# A nanobody against a TfoX N-terminal domain protein

The target was the TfoX N-terminal domain-containing protein from Acidihalobacter.

Target sequence: MAKPHPDSEFVAYVLELMQPLGPVRARRMFGGHGLFLDDRMFALIVHGTLYLKTDDQNRKAFERHGLPPFSYTARNRVVSIAYHQAPEDSLEDADAMRAWAQSARAASLRAAR

Starting nanobody, numbered sequentially rather than by an antibody scheme: EVQLVESGGGLVQPGGSLRLSCAASGSTFRIIGKAWYRQAPGKGRELVAGIKDDGSTEYADSVKGRFTISRDNAKNTLYLQMNSLRPEDTAVYYCAFLAVARDTGDLRLYWGQGTLVTVSS

Co-folded model of the target and the binder:
Amino acid sequence: MAKPHPDSEFVAYVLELMQPLGPVRARRMFGGHGLFLDDRMFALIVHGTLYLKTDDQNRKAFERHGLPPFSYTARNRVVSIAYHQAPEDSLEDADAMRAWAQSARAASLRAAR
Amino acid sequence: EVQLVESGGGLVQPGGSLRLSCAASGSTFRIIGKAWYRQAPGKGRELVAGIKDDGSTEYADSVKGRFTISRDNAKNTLYLQMNSLRPEDTAVYYCAFLAVARDTGDLRLYWGQGTLVTVSS
């Protein structure tokens, strides 16, 4: 039997909170998970932290709340990607999660155009 | 956009070996990770092995010690060496690249079409 990833319980919890968005699916990606609707990734979970997709239209809301982007170091460079840490209250309140996650889903749909 | 083409699948007896290759072509994305996934009939697609930009690797517990992921950055090619194959390794194997758009920071997961590996007596 393969052992579960350390984040598996958190992933299941986040998926439960996100049910109002539709059939969100989690897929294992390197050291974390991608969250998808209609095969479009709109969220990441890495080391127990949820990150939500941003673009030019929704990024300022995350910045005003002090929510940093996911960053990693590659070949002596810090690389930031367009996914910002979810606010703590979104993990405790399904209505808050729906609002913030819908913002990320909208960004994912805009990126597809 | 990134295009991925897998090769090297086939029919092999238990205990045998195969080497999968994935040739990549395209676009202005920064590749931050490359991986092999597999999907057995009636099951979800699962991560088999991954290699990050810094060269660090991870493996599913079920393949550790038997499979080795490697890459040739000059040829833009990803490999999976599969040794000591078992019937439960039977699956369609997919190459996947995790890419970041340099201008927007958008993150996308690109897939190949898959190559079938059958391990049977």

All structures and binding changes described here were computed predictions, not measurements.

## 1. R108Y

The CDR3 substitution R108Y rendered the binder stickier toward the target in the prediction, and this variant became the current lead. Arginine had formed a hydrogen bond to the backbone of target A111, whereas tyrosine bonded to that of A112. Elsewhere, binder D61 gained contact with target A2 and a hydrogen bond to the backbone of target K3. The target sequence ends in an arginine-rich stretch, which may suit a neutral ring better than another positive charge.

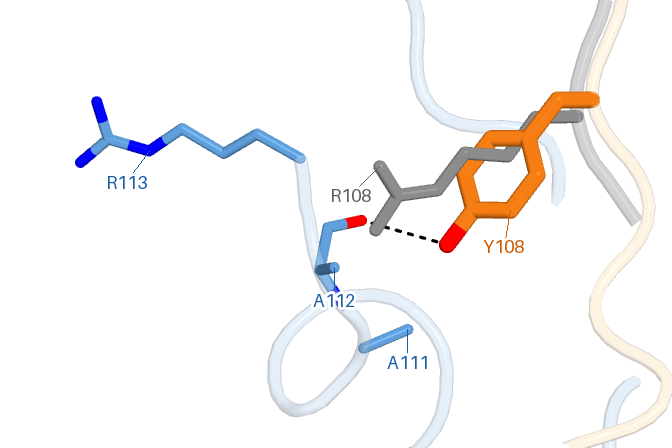
R108Y beside target A111, A112 and R113, with the old side chain gray, the new one orange and target residues blue. In every panel, a dashed line is a polar contact in that particular model; the text counts only contacts that most of the models share.

## 2. T104A

The T104A variant, altered in CDR3, showed sharply reduced predicted binding and was set aside. Threonine and alanine each only grazed target A82, although binder R30 lost its contact with target V79. These contacts did little to explain so large a loss. The branched, hydroxyl-bearing threonine may have helped to shape the loop.

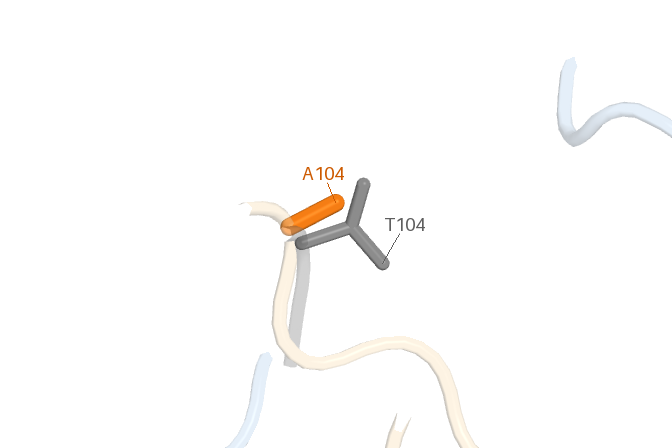
T104A, with no target residue close enough to be drawn.

## 3. Y108F

Per the model, Y108F probably left recognition of the target intact, and the current lead kept its tyrosine. Removing the hydroxyl eliminated the hydrogen bond to the backbone of target A112, but the phenylalanine ring lay against target A112 and R113. That bond therefore seemed dispensable when an aromatic ring could supply surface contact.

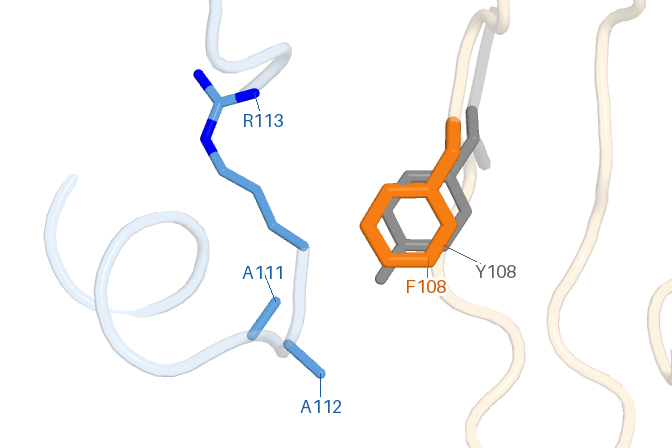
Y108F beside target A111, A112 and R113.

## 4. L98M and G105Y

The predicted affinity of the variant carrying L98M and G105Y, both in CDR3, came out behind that of the current lead, and neither was kept. Methionine retained leucine's contact with target M29 and also reached F30. Tyrosine preserved the main-chain hydrogen bond between binder position 105 and target A82 while leaning on target I81. Binder E58, however, lost its hydrogen bond to the backbone of target G31. The extra bulk may have disturbed the fit despite adding contacts, though neither substitution could be blamed alone.

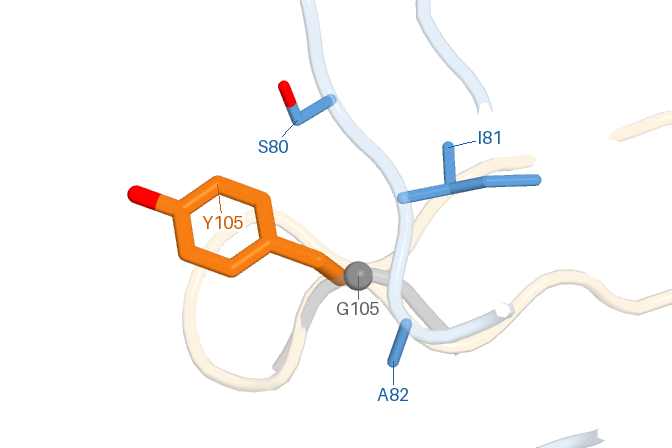
G105Y beside target S80, I81 and A82.

## 5. G50A and K52V

Modelled affinity following the CDR2 substitutions G50A and K52V turned out lower, so both were dropped. Alanine pressed against target F30, which glycine had scarcely reached, and valine maintained lysine's contact with the same ring. The bond from binder E58 to the backbone of target G31 again disappeared. Crowding around target F30 was one possible cause, but the effects of the substitutions could not be separated.

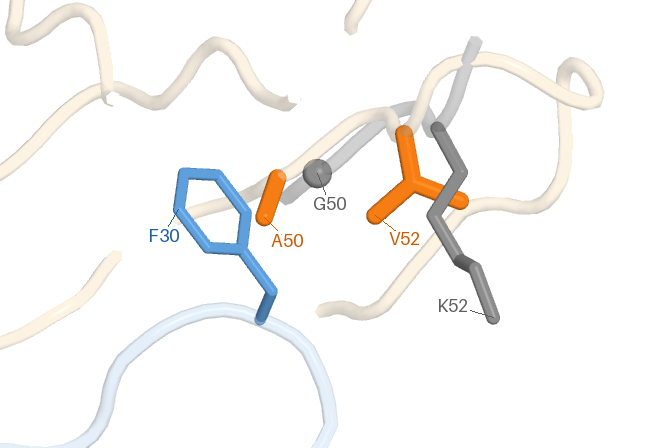
G50A and K52V beside target F30.

## 6. L98R

Much weaker binding was computed for L98R in CDR3, and leucine was retained. It had rested against target M29, while the arginine variant could not be placed reliably on the target, leaving its contacts unknown. Burying a charge beside the nonpolar target residues M29 and F30 would probably strip it of water without offering a compensating partner.

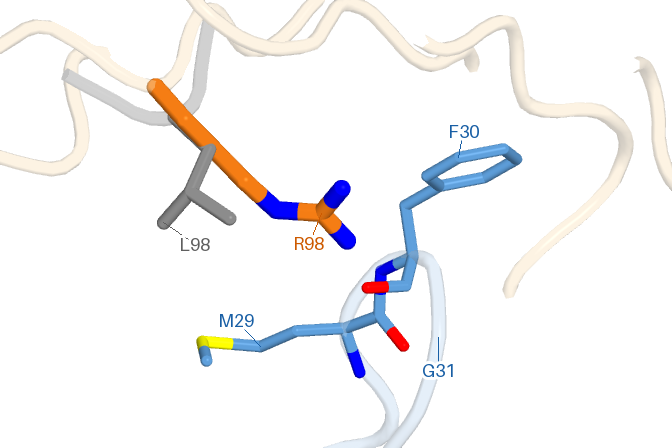
L98R laid onto the earlier design's pose, beside target M29, F30 and G31.

## 7. R30I and E58Q

Together, R30I in CDR1 and E58Q in CDR2 made the modelled binder stickier, and the variant became the current lead. Isoleucine kept the contact with target V79 while removing a positive charge near target R77. Glutamine gave up glutamate's salt bridge with target R28, stayed against target F30, and bonded to the backbone of F30 instead of G31. Binder D53 gained a hydrogen bond to target Y72 and contact with A74, although binder R45 now approached the similarly charged target R27. Relief of repulsion at binder position 30 was a plausible contributor, but the gain belonged to the pair.

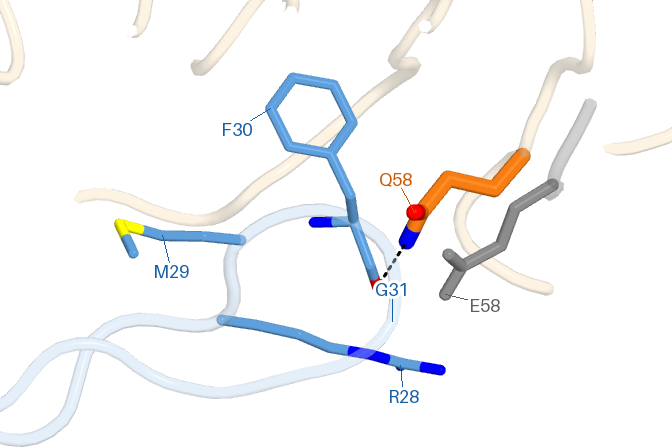
E58Q beside target R28, M29, F30 and G31.

## 8. D53L and Q58F

The variant with D53L and Q58F, both in CDR2, showed greatly reduced predicted binding and was discarded. Aspartate had nestled against target Y72 and A74, with hydrogen bonds to Y72 and the backbone of R75. Leucine kept only the A74 contact. Phenylalanine lay against target R28, abandoning glutamine's hydrogen bond and contact with target F30. Nonpolar surface apparently could not replace polar bonding at one or both sites.

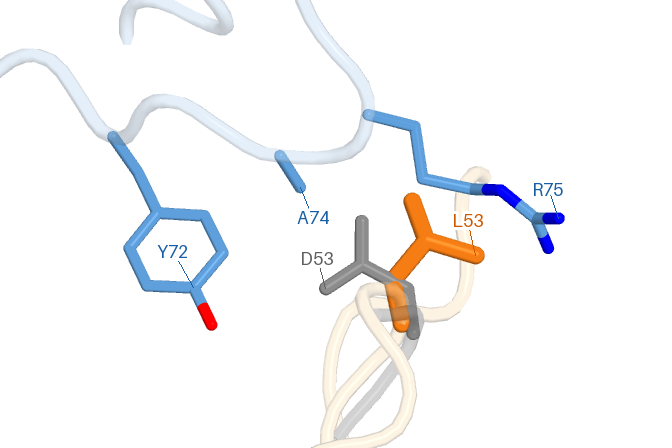
D53L beside target Y72, A74 and R75.

## 9. K34R and Y108R

Set against the current lead, the variant combining K34R in CDR1 with Y108R in CDR3 came out behind in predicted affinity and was not kept. Binder position 34 only brushed target F30 with either side chain. The restored arginine at 108 merely skimmed target A111 and A112, losing tyrosine's hydrogen bond and its close fit against A112 and R113. Elsewhere, binder L107 reached target I81, binder R45 moved away from target R27, and binder D53 lost its bond to the backbone of target R75. The result agreed with the first variant's preference for tyrosine, though K34R may have contributed.

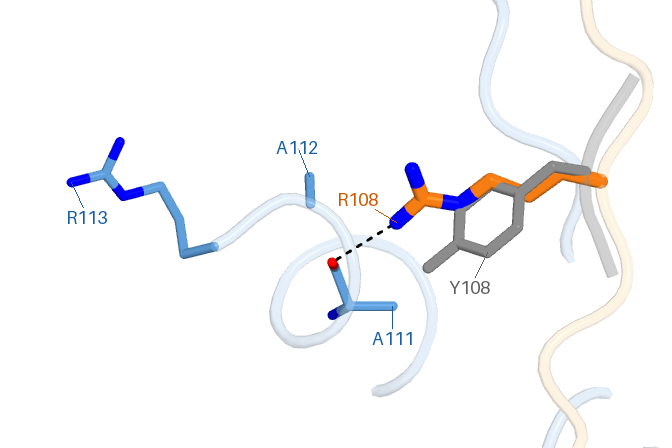
Y108R beside target A111, A112 and R113.

## 10. I32F

Predicted affinity following I32F in CDR1 turned out lower, and isoleucine stayed. Phenylalanine kept the contact with target Y72 and extended to F30. However, binder D53 exchanged its hydrogen bonds to target Y72 and the R75 backbone for a salt bridge with R75, and binder V100 lost contact with target V79. The larger ring seemed to gain its own contact at the expense of other binder residues.

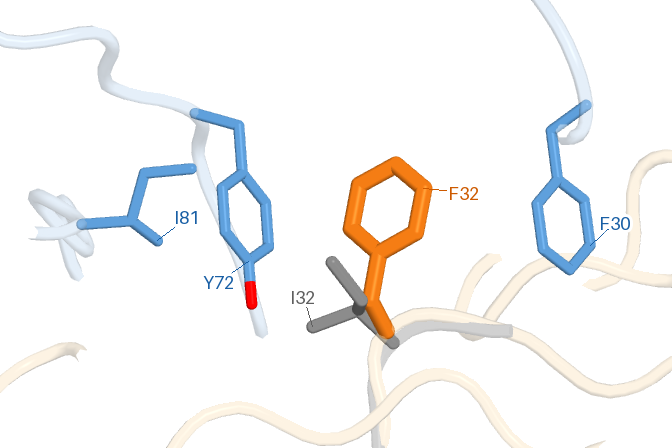
I32F beside target F30, Y72 and I81.

## 11. L107D

For L107D in CDR3, the computation gave far weaker binding, and the substitution was rejected. Leucine had sat among target M41, L44 and Y83, but with aspartate no dependable bound arrangement emerged. A short, charged side chain would be expected to cover this hydrophobic patch poorly and to resist burial, which suggested that leucine served as an anchor.

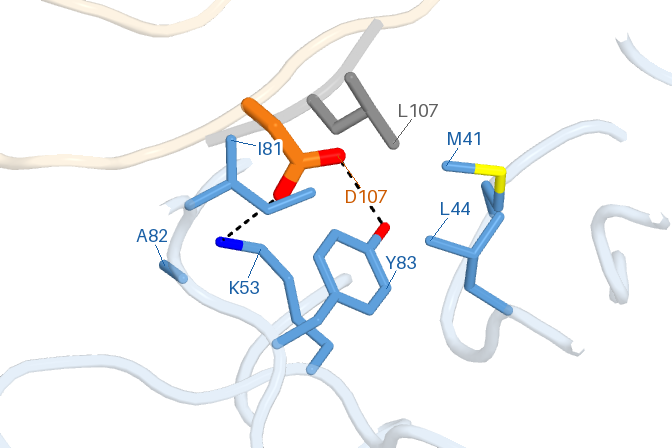
L107D beside target M41, L44, K53, I81, A82 and Y83.

## 12. G33W

G33W in CDR1 rendered the binder stickier in the model, and this variant became the current lead. Glycine had hardly met target F30, whereas tryptophan lay against both M29 and F30. Binder I32 gained contact with target F30 as binder Q58 lost it, and binder L107 traded target L44 for I81. The broad indole ring probably covered hydrophobic surface that glycine, having no side chain, had left open.

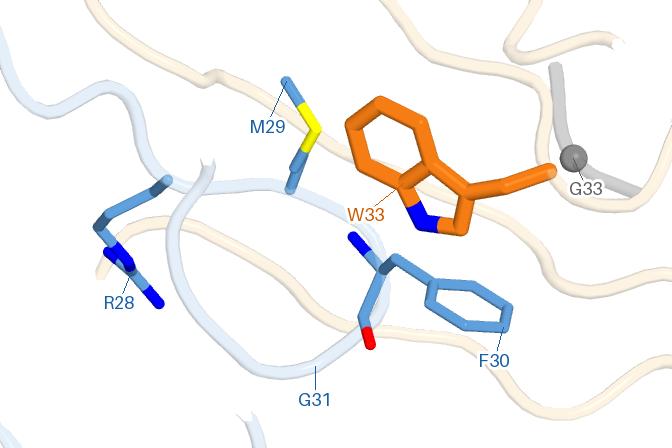
G33W beside target R28, M29, F30 and G31.

## 13. Q58D and Y110Q

The variant with Q58D in CDR2 and Y110Q in CDR3 showed essentially unchanged predicted binding and was not adopted. Glutamine 58 had by now been bonding to the backbone of target G31. Aspartate instead formed a salt bridge with target R28, which also gained a hydrogen bond to the backbone of binder Y59. Glutamine 110 just reached target R113, where tyrosine had made no lasting contact, and binder Y108 lost its hold on target A112. Gains and losses may have cancelled.

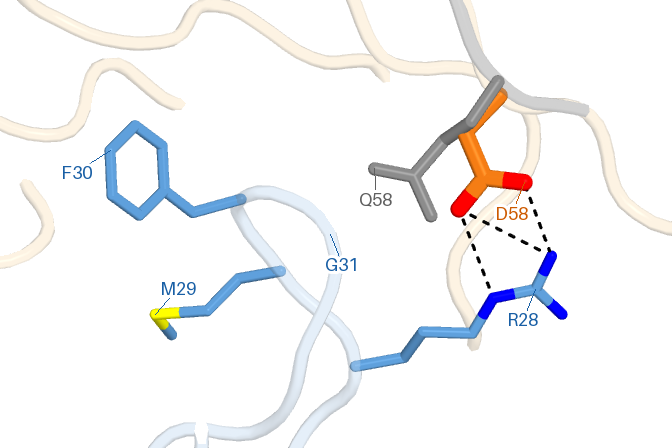
Q58D beside target R28, M29, F30 and G31.

## 14. I30V

According to the model, I30V in CDR1 probably preserved recognition of the target, and the current lead stood. The shorter valine only grazed target V79, against which isoleucine had rested. Close contact here thus appeared to matter little, consistent with the idea that any benefit of R30I came from removing the charge.

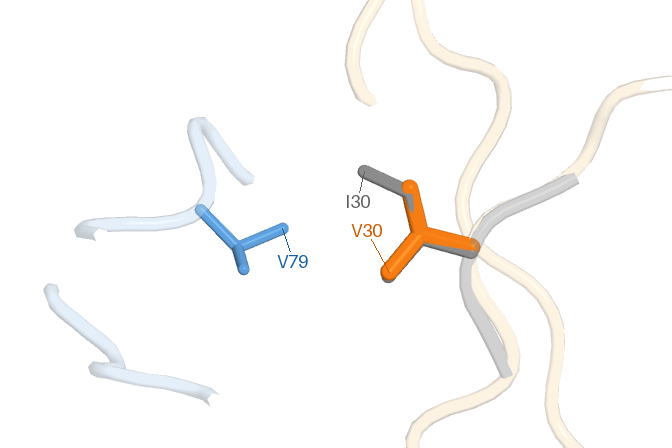
I30V beside target V79.

## 15. G105N and Y110R

The computed affinity of the variant with G105N and Y110R, both in CDR3, fell behind that of the current lead, and neither was carried forward. Asparagine kept the main-chain bond to target A82, touched target S80 and I81, and bonded to the S80 backbone. Arginine, replacing a tyrosine with no persistent contact, lay at the fringe of target R113. Binder D53 lost its contact with target A74 and its bond to the backbone of target R75. Lost glycine flexibility or the added positive charge could have been responsible.

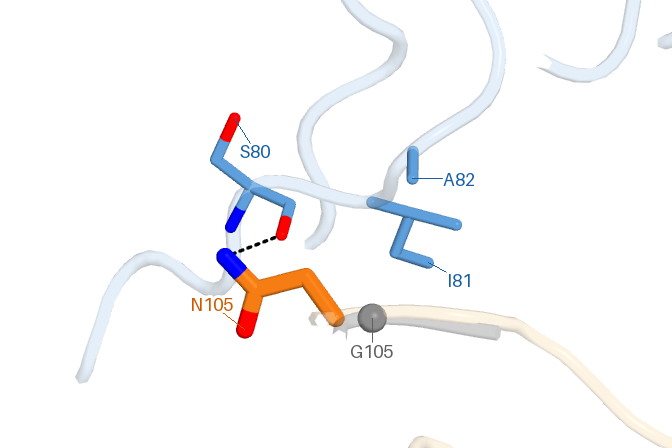
G105N beside target S80, I81 and A82.

## 16. L107I

Modelled affinity following L107I in CDR3 turned out about the same, and leucine remained. Both isomers contacted target M41, I81 and Y83. Taken with L107D, this suggested that the site needed hydrophobic bulk but tolerated a change in branching.

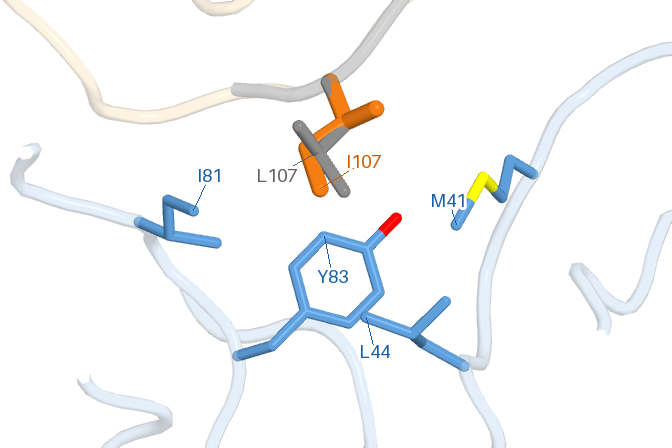
L107I beside target M41, L44, I81 and Y83.

## 17. I32P

Weaker binding was computed for I32P in CDR1, and it was not retained. Proline touched target F30 and Y72 as isoleucine had, yet binder D53 lost its hydrogen bond to target Y72 and its contacts with Y72 and A74. Proline's constrained backbone may have reshaped CDR1 and shifted the adjacent CDR2. As with I32F, the cost appeared to fall on a neighbour.

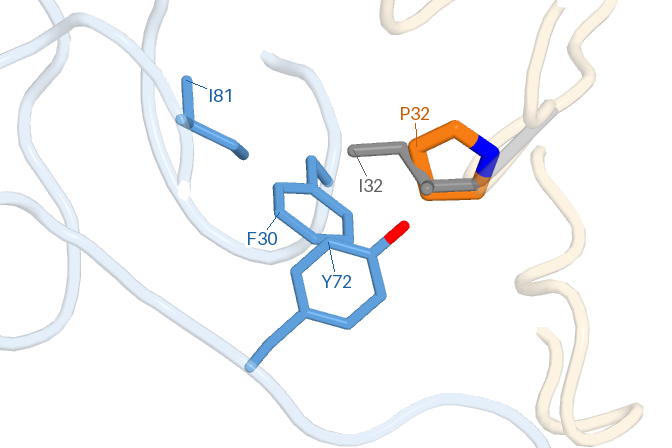
I32P beside target F30, Y72 and I81.

## The final design and the target's preferences

The best design was variant 12, which carried R30I, G33W, E58Q and R108Y. Its predicted binding was far better than that of the starting nanobody, and its interface was modelled with confidence.

Final sequence: EVQLVESGGGLVQPGGSLRLSCAASGSTFIIIWKAWYRQAPGKGRELVAGIKDDGSTQYADSVKGRFTISRDNAKNTLYLQMNSLRPEDTAVYYCAFLAVARDTGDLYLYWGQGTLVTVSS

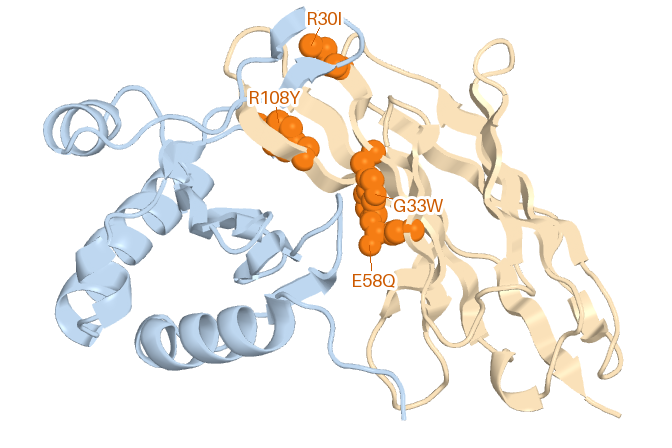
The whole final complex, with the target pale blue, the binder pale orange and the side chains that differ from the start as orange spheres.

The predictions favored nonpolar cover for the target's hydrophobic patches. Target M29 and F30 were covered by binder W33 and L98, assisted by I32, K52 and L109. Target M41, I81 and Y83 accepted leucine or isoleucine at binder position 107. The target's C-terminal end favored an aromatic residue at binder position 108, and either isoleucine or valine served at binder position 30, near target V79 and R77.

Around these patches, the predictions favored keeping binder D53 bonded to target Y72 and R75, a polar residue at binder position 58, and T104 and G105 in CDR3. The salt bridge from binder D106 to target K53 and the contacts of framework Y37, L47 and W111 with target R27 or R28 also belonged to the modelled interface, but were never tested by substitution.

The predictions disfavored charge at binder positions 98 and 107, alanine at 104, phenylalanine or proline at 32, and the joint replacement of polar residues 53 and 58 with hydrophobic ones. Added bulk helped at position 33, but several variants that gained local contacts while disturbing existing hydrogen bonds were predicted to bind less well.